# Fitting a minibinder to a Cucumis pectinesterase inhibitor domain

The starting design was a 74-residue helical minibinder with a strongly acidic N-terminus, and it had no well-defined position on its target, a pectinesterase inhibitor domain-containing protein from Cucumis. All structures and binding effects described here were computed, and none was measured.

Target sequence: MISSNLNFGVFLFGFLLSNNVIPLNADTILSNIDTLASNICPQTSNPSFCASILENANNIDLKALIAYSLKLAHTNAGKSMTLAKALAVLTTNTLLKKQYLFCFENYDEAMCDIEKAKNDLVFGDYSGVNLAISDAMMIADDCHDSFKQPLKDMSLLPNNTKMLKDIYSIILVISSILPKNI

Starting binder sequence: DDDDDDDFEELYEILAGMSAEELIDFIPVVIRRRRSGGIDDDTIDRVISIVQAIMEPYDDDDRRLIEAALRRLQ

Predicted structure:
Amino acid sequence: MISSNLNFGVFLFGFLLSNNVIPLNADTILSNIDTLASNICPQTSNPSFCASILENANNIDLKALIAYSLKLAHTNAGKSMTLAKALAVLTTNTLLKKQYLFCFENYDEAMCDIEKAKNDLVFGDYSGVNLAISDAMMIADDCHDSFKQPLKDMSLLPNNTKMLKDIYSIILVISSILPKNI
Amino acid sequence: DDDDDDDFEELYEILAGMSAEELIDFIPVVIRRRRSGGIDDDTIDRVISIVQAIMEPYDDDDRRLIEAALRRLQ
Repeated sequence: MISSNLNFGVFLFGFLLSNNVIPLNADTILSNIDTLASNICPQTSNPSFCASILENANNIDLKALIAYSLKLAHTNAGKSMTLAKALAVLTTNTLLKKQYLFCFENYDEAMCDIEKAKNDLVFGDYSGVNLAISDAMMIADDCHDSFKQPLKDMSLLPNNTKMLKDIYSIILVISSILPKNI
Repeated sequence: DDDDDDDFEELYEILAGMSAEELIDFIPVVIRRRRSGGIDDDTIDRVISIVQAIMEPYDDDDRRLIEAALRRLQ
């Protein structure tokens, strides 16, 4: 599949031609995971994490990469939701309990956003995916910001939130470069 | 009085809803929270009792990992 049309596609995206210093005379194969990571991951919030996720997905199809990343986000958000609820039940400090319940509600809402994005992806609505995950990103910030209070409670929720945001960043970058649906 | 039974039932339902992997990851979080305060000893005892009950059908490897984590919690 060494197609001159692939090079024309890259050429039509002028910035890619200027960035594709080595088009390898139209023999460049965009099916290589390392090449795809080079084009996508620098735009994400965590390029090394992005590269590892793309290697684990082992798939050059951008729709499939969104699907894989949504699966990871769903798993992470679900675990975080369960953790937040368990911490809320366990904690005797009233303010910490309210903060954990707030995060539980936020992760529950993020689960709805992720499910909407999965449905939008099935229909090729990449703008819908981007909108849903942008909302999920804002929700993650709300929970994270709630732990900036001076209670000094060191839970795993901040780490989980960071990983979730890094997964969302991959989805946002890929969904923004795919063609919009009409 | 009866509120303690309701809290136990709620905690049981949450923990029983966890997969073995989630439970293995959860126990270190409880250990960290106990060291920083905010979880009383009665609650820790309830967590231990509940986990011992729900892990009985788990495979040997998962049970072994959970038992090791529970020892650190005690």

Each variant was built on the best design so far, called the baseline, and compared with it. Changes always refer to the binder.

## The first two helices and the loop beyond

The first variant combined F26W, in helix 2, with G38S, in the loop that follows. Owing to this pair, the complex was predicted to weaken. Tryptophan adds bulk, and serine restricts a backbone that glycine leaves flexible. Neither design settled into a reliable pose, however, so contacts could not explain the result or separate the changes. Both were dropped.

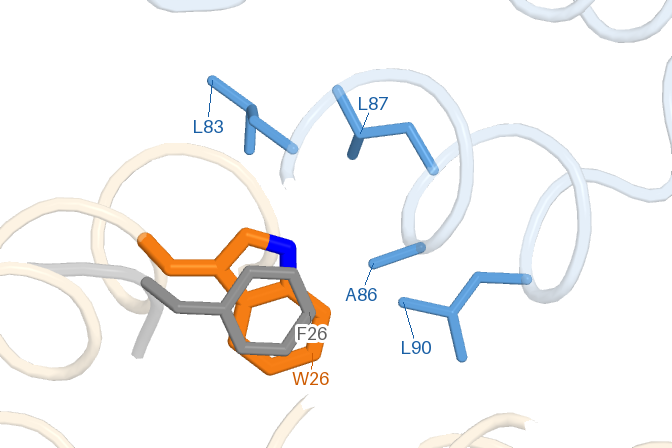
F26W near target residues L83, A86, L87 and L90, with the old side chain gray, the new one orange and the target's residues blue. Only one of the repeated predictions is pictured each time, with dashes for its possible hydrogen bonds; the text goes by what most predictions agree on, which may be fewer bonds.

For I14N, in helix 1, the predicted effect on binding was unfavorable. Asparagine is polar and a poor helix former, either of which might have mattered, but the binder's placement was still too uncertain to tell. The starting design remained the baseline.

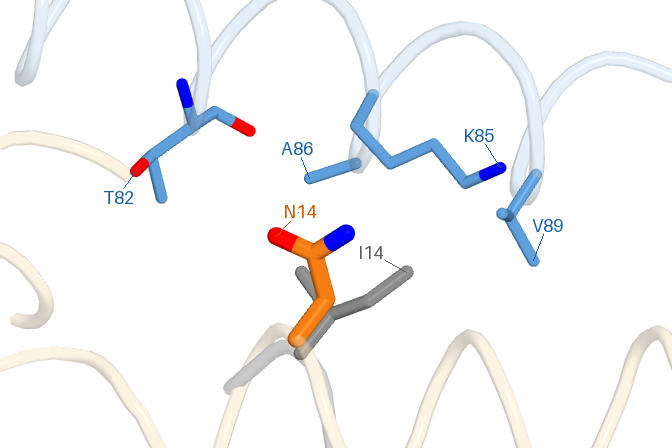
I14N with target residues T82, K85, A86 and V89.

With D7R installed in helix 1, the design was predicted to be a superior binder, and it now took up a definite pose. The arginine hydrogen-bonded to the backbone of the target's V89 and L90 and packed against V89. These residues end a target helix, where exposed carbonyl oxygens welcome a positive hydrogen-bond donor. Arginine could plausibly reach and cap them, as aspartate could not. D7R was carried forward.

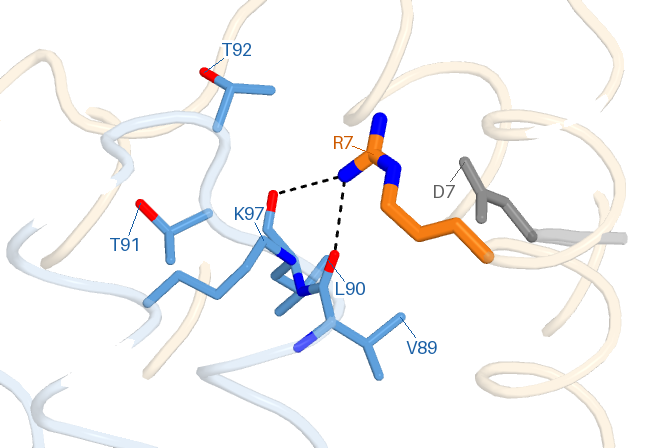
D7R with target residues V89, L90, T91, T92 and K97.

Owing to E10D and L11Y, made together in helix 1, the modelled complex weakened greatly and lost its defined pose. The binder's E10 had formed a salt bridge with the target's K85 and leaned on V89, while L11 had rested on A86, V89 and L90. The shorter aspartate may have fallen short of the lysine, or the tyrosine may have crowded the helices apart. Neither could be blamed alone, and both were discarded.

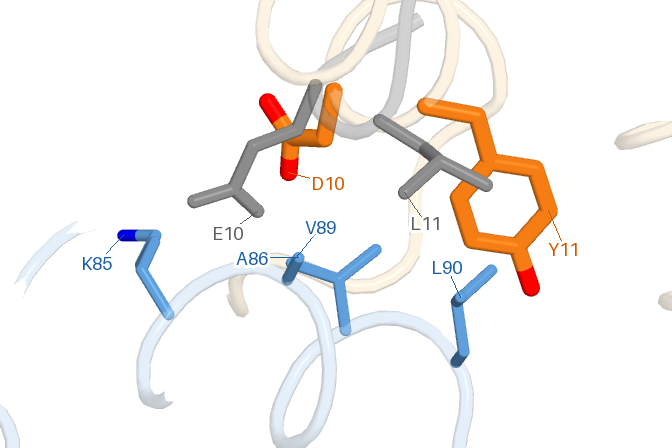
L11Y and E10D with target residues K85, A86, V89 and L90.

V29T, in helix 2, had essentially no predicted effect on binding. Valine had packed against the target's L87, S155 and L156. Threonine, similar in shape but bearing a hydroxyl, kept L87 and S155 and lost L156, while the binder's R33 gained contact with the target's L96. The position seemed to tolerate some polarity without profiting from it, and valine stayed.

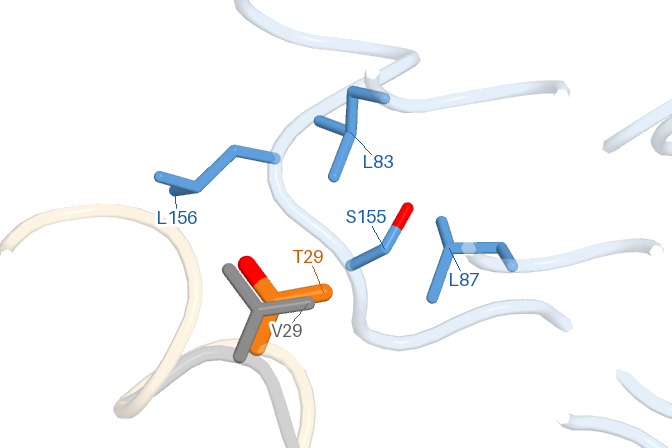
V29T with target residues L83, L87, S155 and L156.

With I14Y in helix 1 and R32F in helix 2, the design was predicted to be a far inferior binder, with no dependable pose. I14 had lain against the target's K85 and A86, and R32 had hydrogen-bonded to the backbone of the target's M154. Phenylalanine cannot donate that bond, and tyrosine needs more room than isoleucine. This variant could not distinguish the two possible costs, and it was set aside.

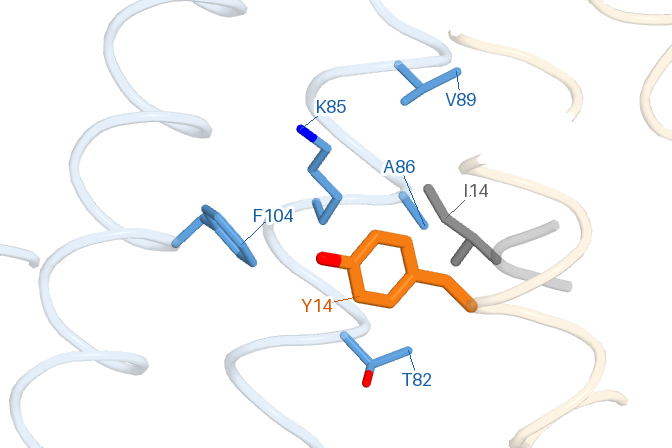
I14Y with target residues T82, K85, A86, V89 and F104.

## The N-terminus and the helical binding face

After D1S, at the binder's N-terminal tip, the complex was predicted to hold about as well as before. Neither aspartate nor serine made lasting contact with the target, which probably explains why removing the charge mattered so little. The binder's V29 picked up the target's L83 without evident benefit, and the baseline was unchanged.

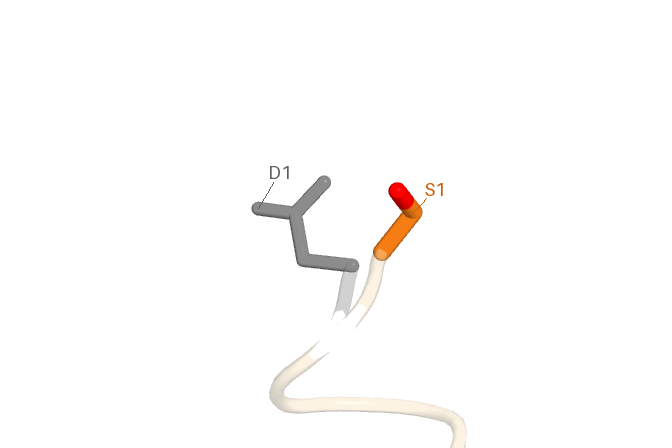
D1S, with no target residue close enough to be drawn.

For I14M, the predicted effect was strongly unfavorable. Isoleucine's packing on the target's K85 and A86 gave way to an uncertain placement of the whole binder. Methionine is also hydrophobic, but it is longer, unbranched and more flexible, so the result suggested that shape mattered here as well as a nonpolar surface. Isoleucine was retained.

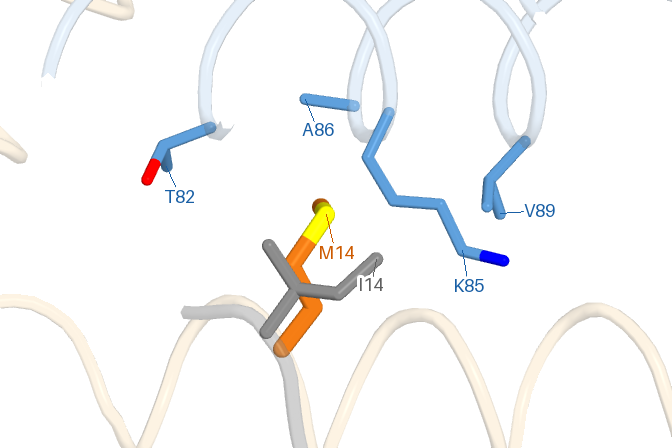
I14M with target residues T82, K85, A86 and V89.

With R33M installed in helix 2, the design was predicted to be a far superior binder. Arginine had only grazed the target's L96, Y100, K152, D153 and M154, whereas methionine packed against L87, L90 and T91. Burying arginine's charge among leucines would be costly, and a flexible nonpolar chain could apparently settle where it could not. The substitution to methionine that had been so costly at position 14 suited these surroundings, and R33M joined D7R in the baseline.

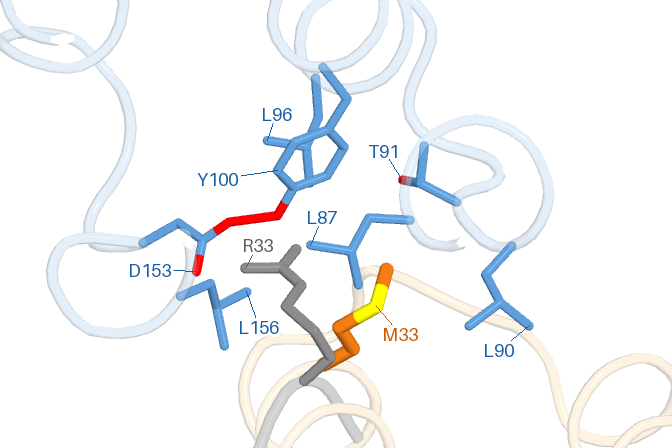
R33M with target residues L87, L90, T91, L96, Y100, D153 and L156.

Owing to I14K, the complex was predicted to weaken sharply, and the pose became unreliable. Lysine put a long, positively charged chain where isoleucine had packed on the target's K85 and A86. Repulsion from K85 may have contributed, but neutral methionine had also fared badly, so loss of isoleucine's fit was the more general explanation. The change was rejected.

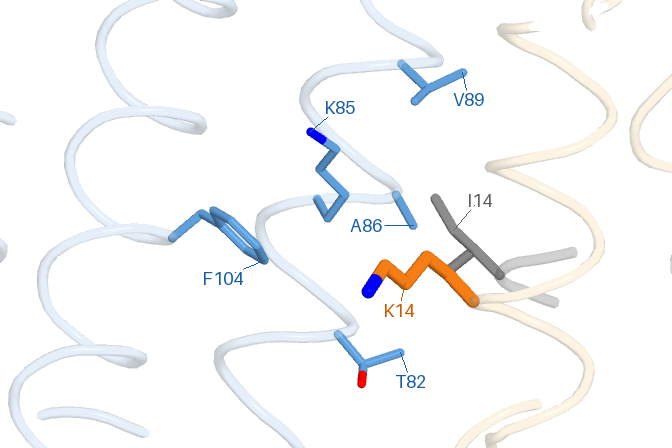
I14K with target residues T82, K85, A86, V89 and F104.

L11I, in helix 1, was computed to be unfavorable for binding. Leucine had touched the target's A86, V89 and L90, while isoleucine kept V89 and L90 but lost A86. The two are isomers, and moving the branch closer to the backbone probably left the surface over the small alanine uncovered. Leucine stayed in the baseline.

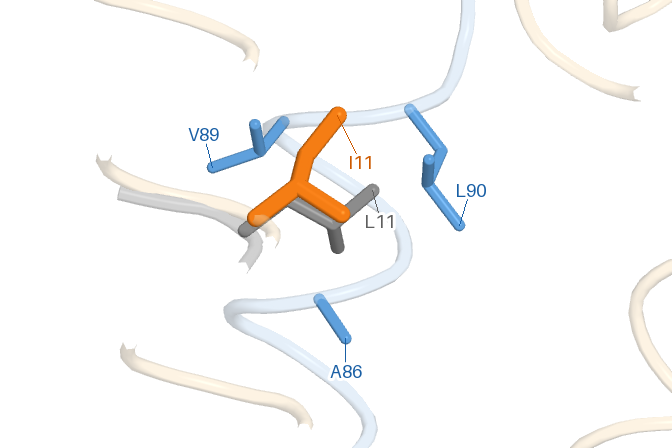
L11I with target residues A86, V89 and L90.

With I14Y installed alone, the design was expected to be a much poorer binder. The packing on the target's K85 and A86 disappeared along with any clear pose. Tyrosine was thus damaging even without R32F, whose own effect remained unknown. Polar, flexible, charged and aromatic replacements had all lost ground, suggesting a close fit around the compact, branched isoleucine, which was kept.

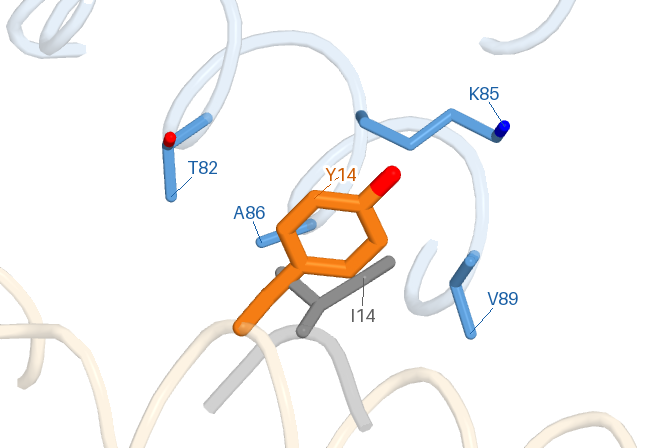
I14Y with target residues T82, K85, A86 and V89.

## Helices 2 and 3 and the rim of the interface

Owing to E22Q in helix 2 and T43S in helix 3, the complex was predicted to strengthen. Glutamine packed on the target's K79 just as glutamate had. Threonine had brushed the target's L90 and T92, and serine brushed only T92.

Elsewhere, the binder's R7 packed on V89, V30 on L90 and M33 on Y100, while L11 and F26 lost contact with L90. A small resettling of the binder may have helped, but the contacts at the changed positions did not explain the gain, and neither change could be credited alone. Both were carried forward.

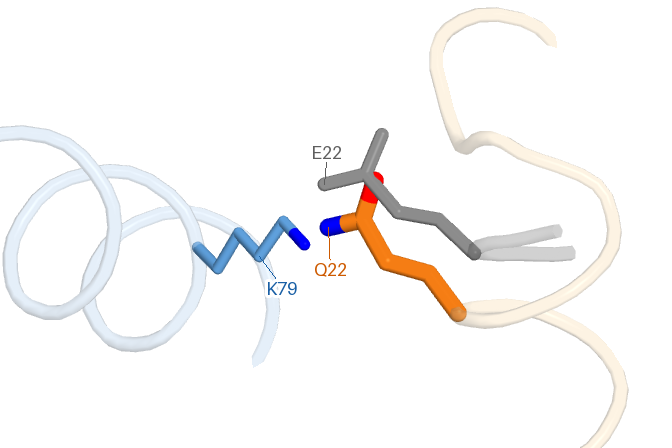
E22Q with target residue K79.

Together, Q22M in helix 2 and V47T in helix 3 had no clear predicted effect. Methionine kept the contact with the target's K79 and added T82, while threonine only skimmed L90, on which valine had packed. The binder's M18 gained L83, F26 regained L90 and E21 formed a salt bridge with K79, but M33 lost L90. Gains and losses may have cancelled, or may all have been minor. Neither change was kept.

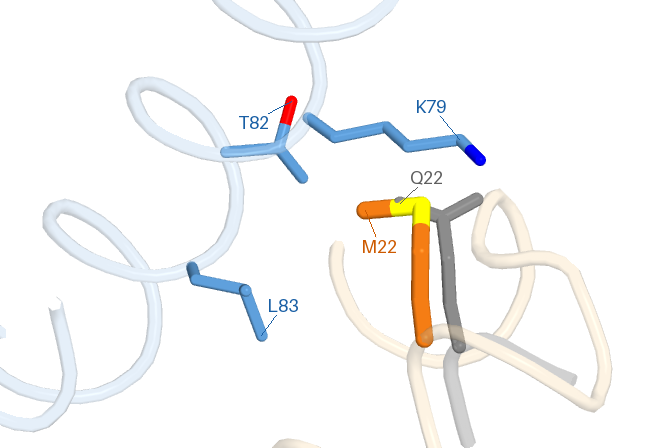
Q22M with target residues K79, T82 and L83.

With V47A installed, the design was predicted to be a roughly equivalent binder. The small alanine scarcely reached the target's L90, and the binder's M33 again lost its contact with that leucine. As with threonine, giving up valine's packing cost little, suggesting that helix 3 played only a supporting part here. The baseline kept valine.

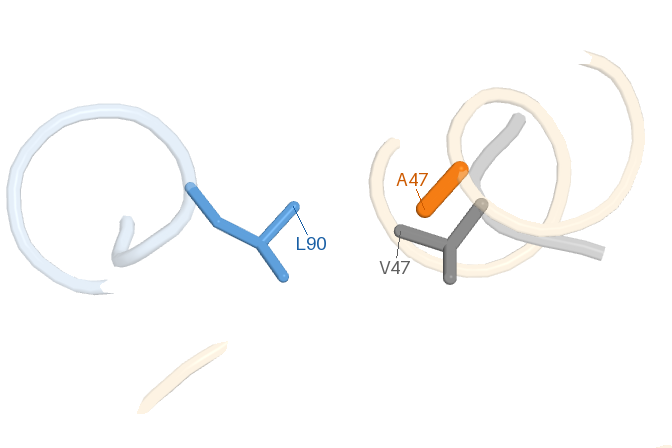
V47A with target residue L90.

After M18F, in the loop between helices 1 and 2, the modelled complex held about as before. Methionine had packed on the target's T82, whereas the rigid ring made only glancing contact with T82, L83 and A86. The binder's R32 gained packing and a hydrogen bond to the backbone of the target's M154, while G38 lost a hydrogen bond to T92. The extra bulk seemed to be tolerated without finding a pocket, and methionine stayed.

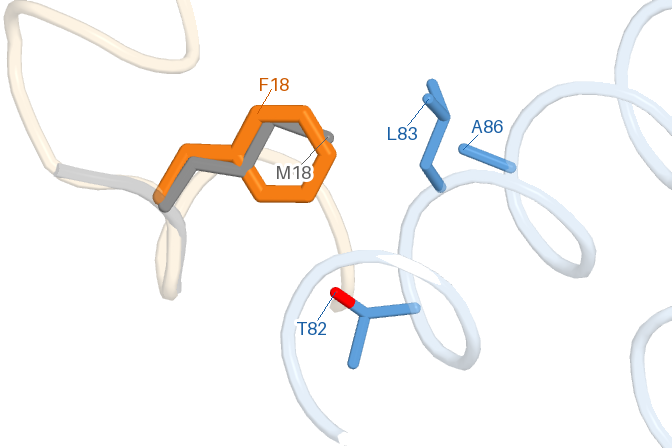
M18F with target residues T82, L83 and A86.

For M33Y, the predicted effect on binding was unfavorable. Methionine had packed on the target's L87, L90, T91 and Y100. Tyrosine kept L87 and Y100, hydrogen-bonded to Y100 and reached M154, but lost L90 and T91. The binder's I14 gained V89, yet V47 lost L90 and the G38 backbone lost its hydrogen bonds to T91 and T92. The stiff ring probably displaced the neighboring loop, at a cost the new hydrogen bond did not repay. The change was dropped.

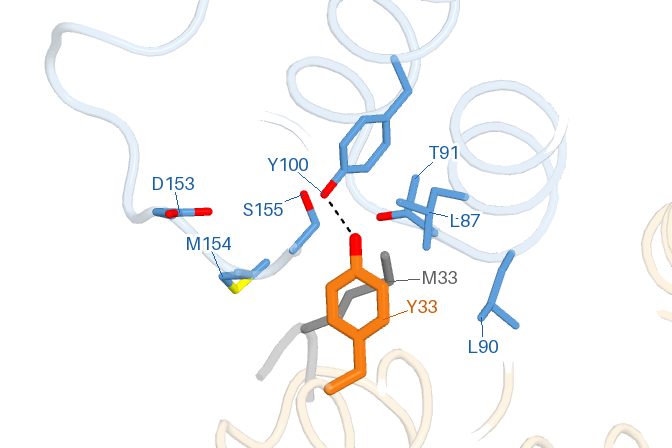
M33Y with target residues L87, L90, T91, Y100, D153, M154 and S155.

## The assembled interface

The best design overall carried D7R, E22Q, R33M and T43S. It had a well-defined modelled interface and was predicted to bind far better than the start.

Final binder sequence: DDDDDDRFEELYEILAGMSAEQLIDFIPVVIRMRRSGGIDDDSIDRVISIVQAIMEPYDDDDRRLIEAALRRLQ

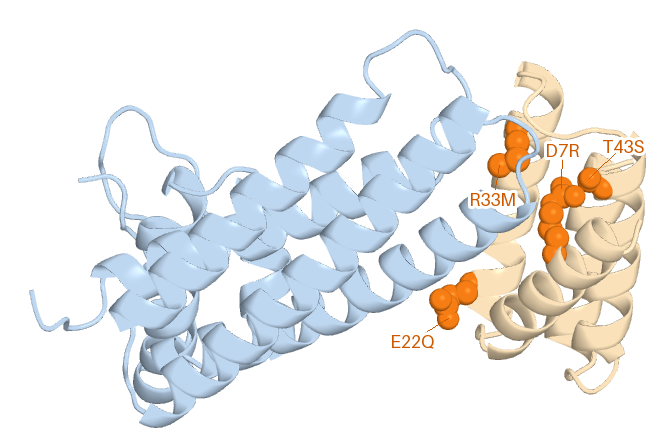
The whole final complex, with the target pale blue, the binder pale orange and the side chains that differ from the start as orange spheres.

The predictions favored a binder that covers the target's helix from K79 to L90 with well-fitted, mostly nonpolar side chains and hydrogen-bonds to the backbone at its end. On binder helix 1, that meant arginine at position 7 for the backbone of V89 and L90, leucine at 11 over A86, and isoleucine at 14 against K85 and A86. The binder's E10 supplied a salt bridge to K85, though its value was never isolated.

On helix 2, the predictions favored a flexible hydrophobe, methionine, at position 33, among the target's L87, L90, T91 and Y100. The binder's F26, V29, V30 and I39 extended the nonpolar cover, and the G38 backbone bonded to T91 and T92. Q22 and S43 were favored as a pair, while positions 1, 18, 29 and 47 tolerated the replacements tried.

By these predictions, a designer should avoid replacing I14, moving the branch of L11, combining a shorter acid at 10 with an aromatic ring at 11, or placing a charged arginine or a rigid tyrosine at 33.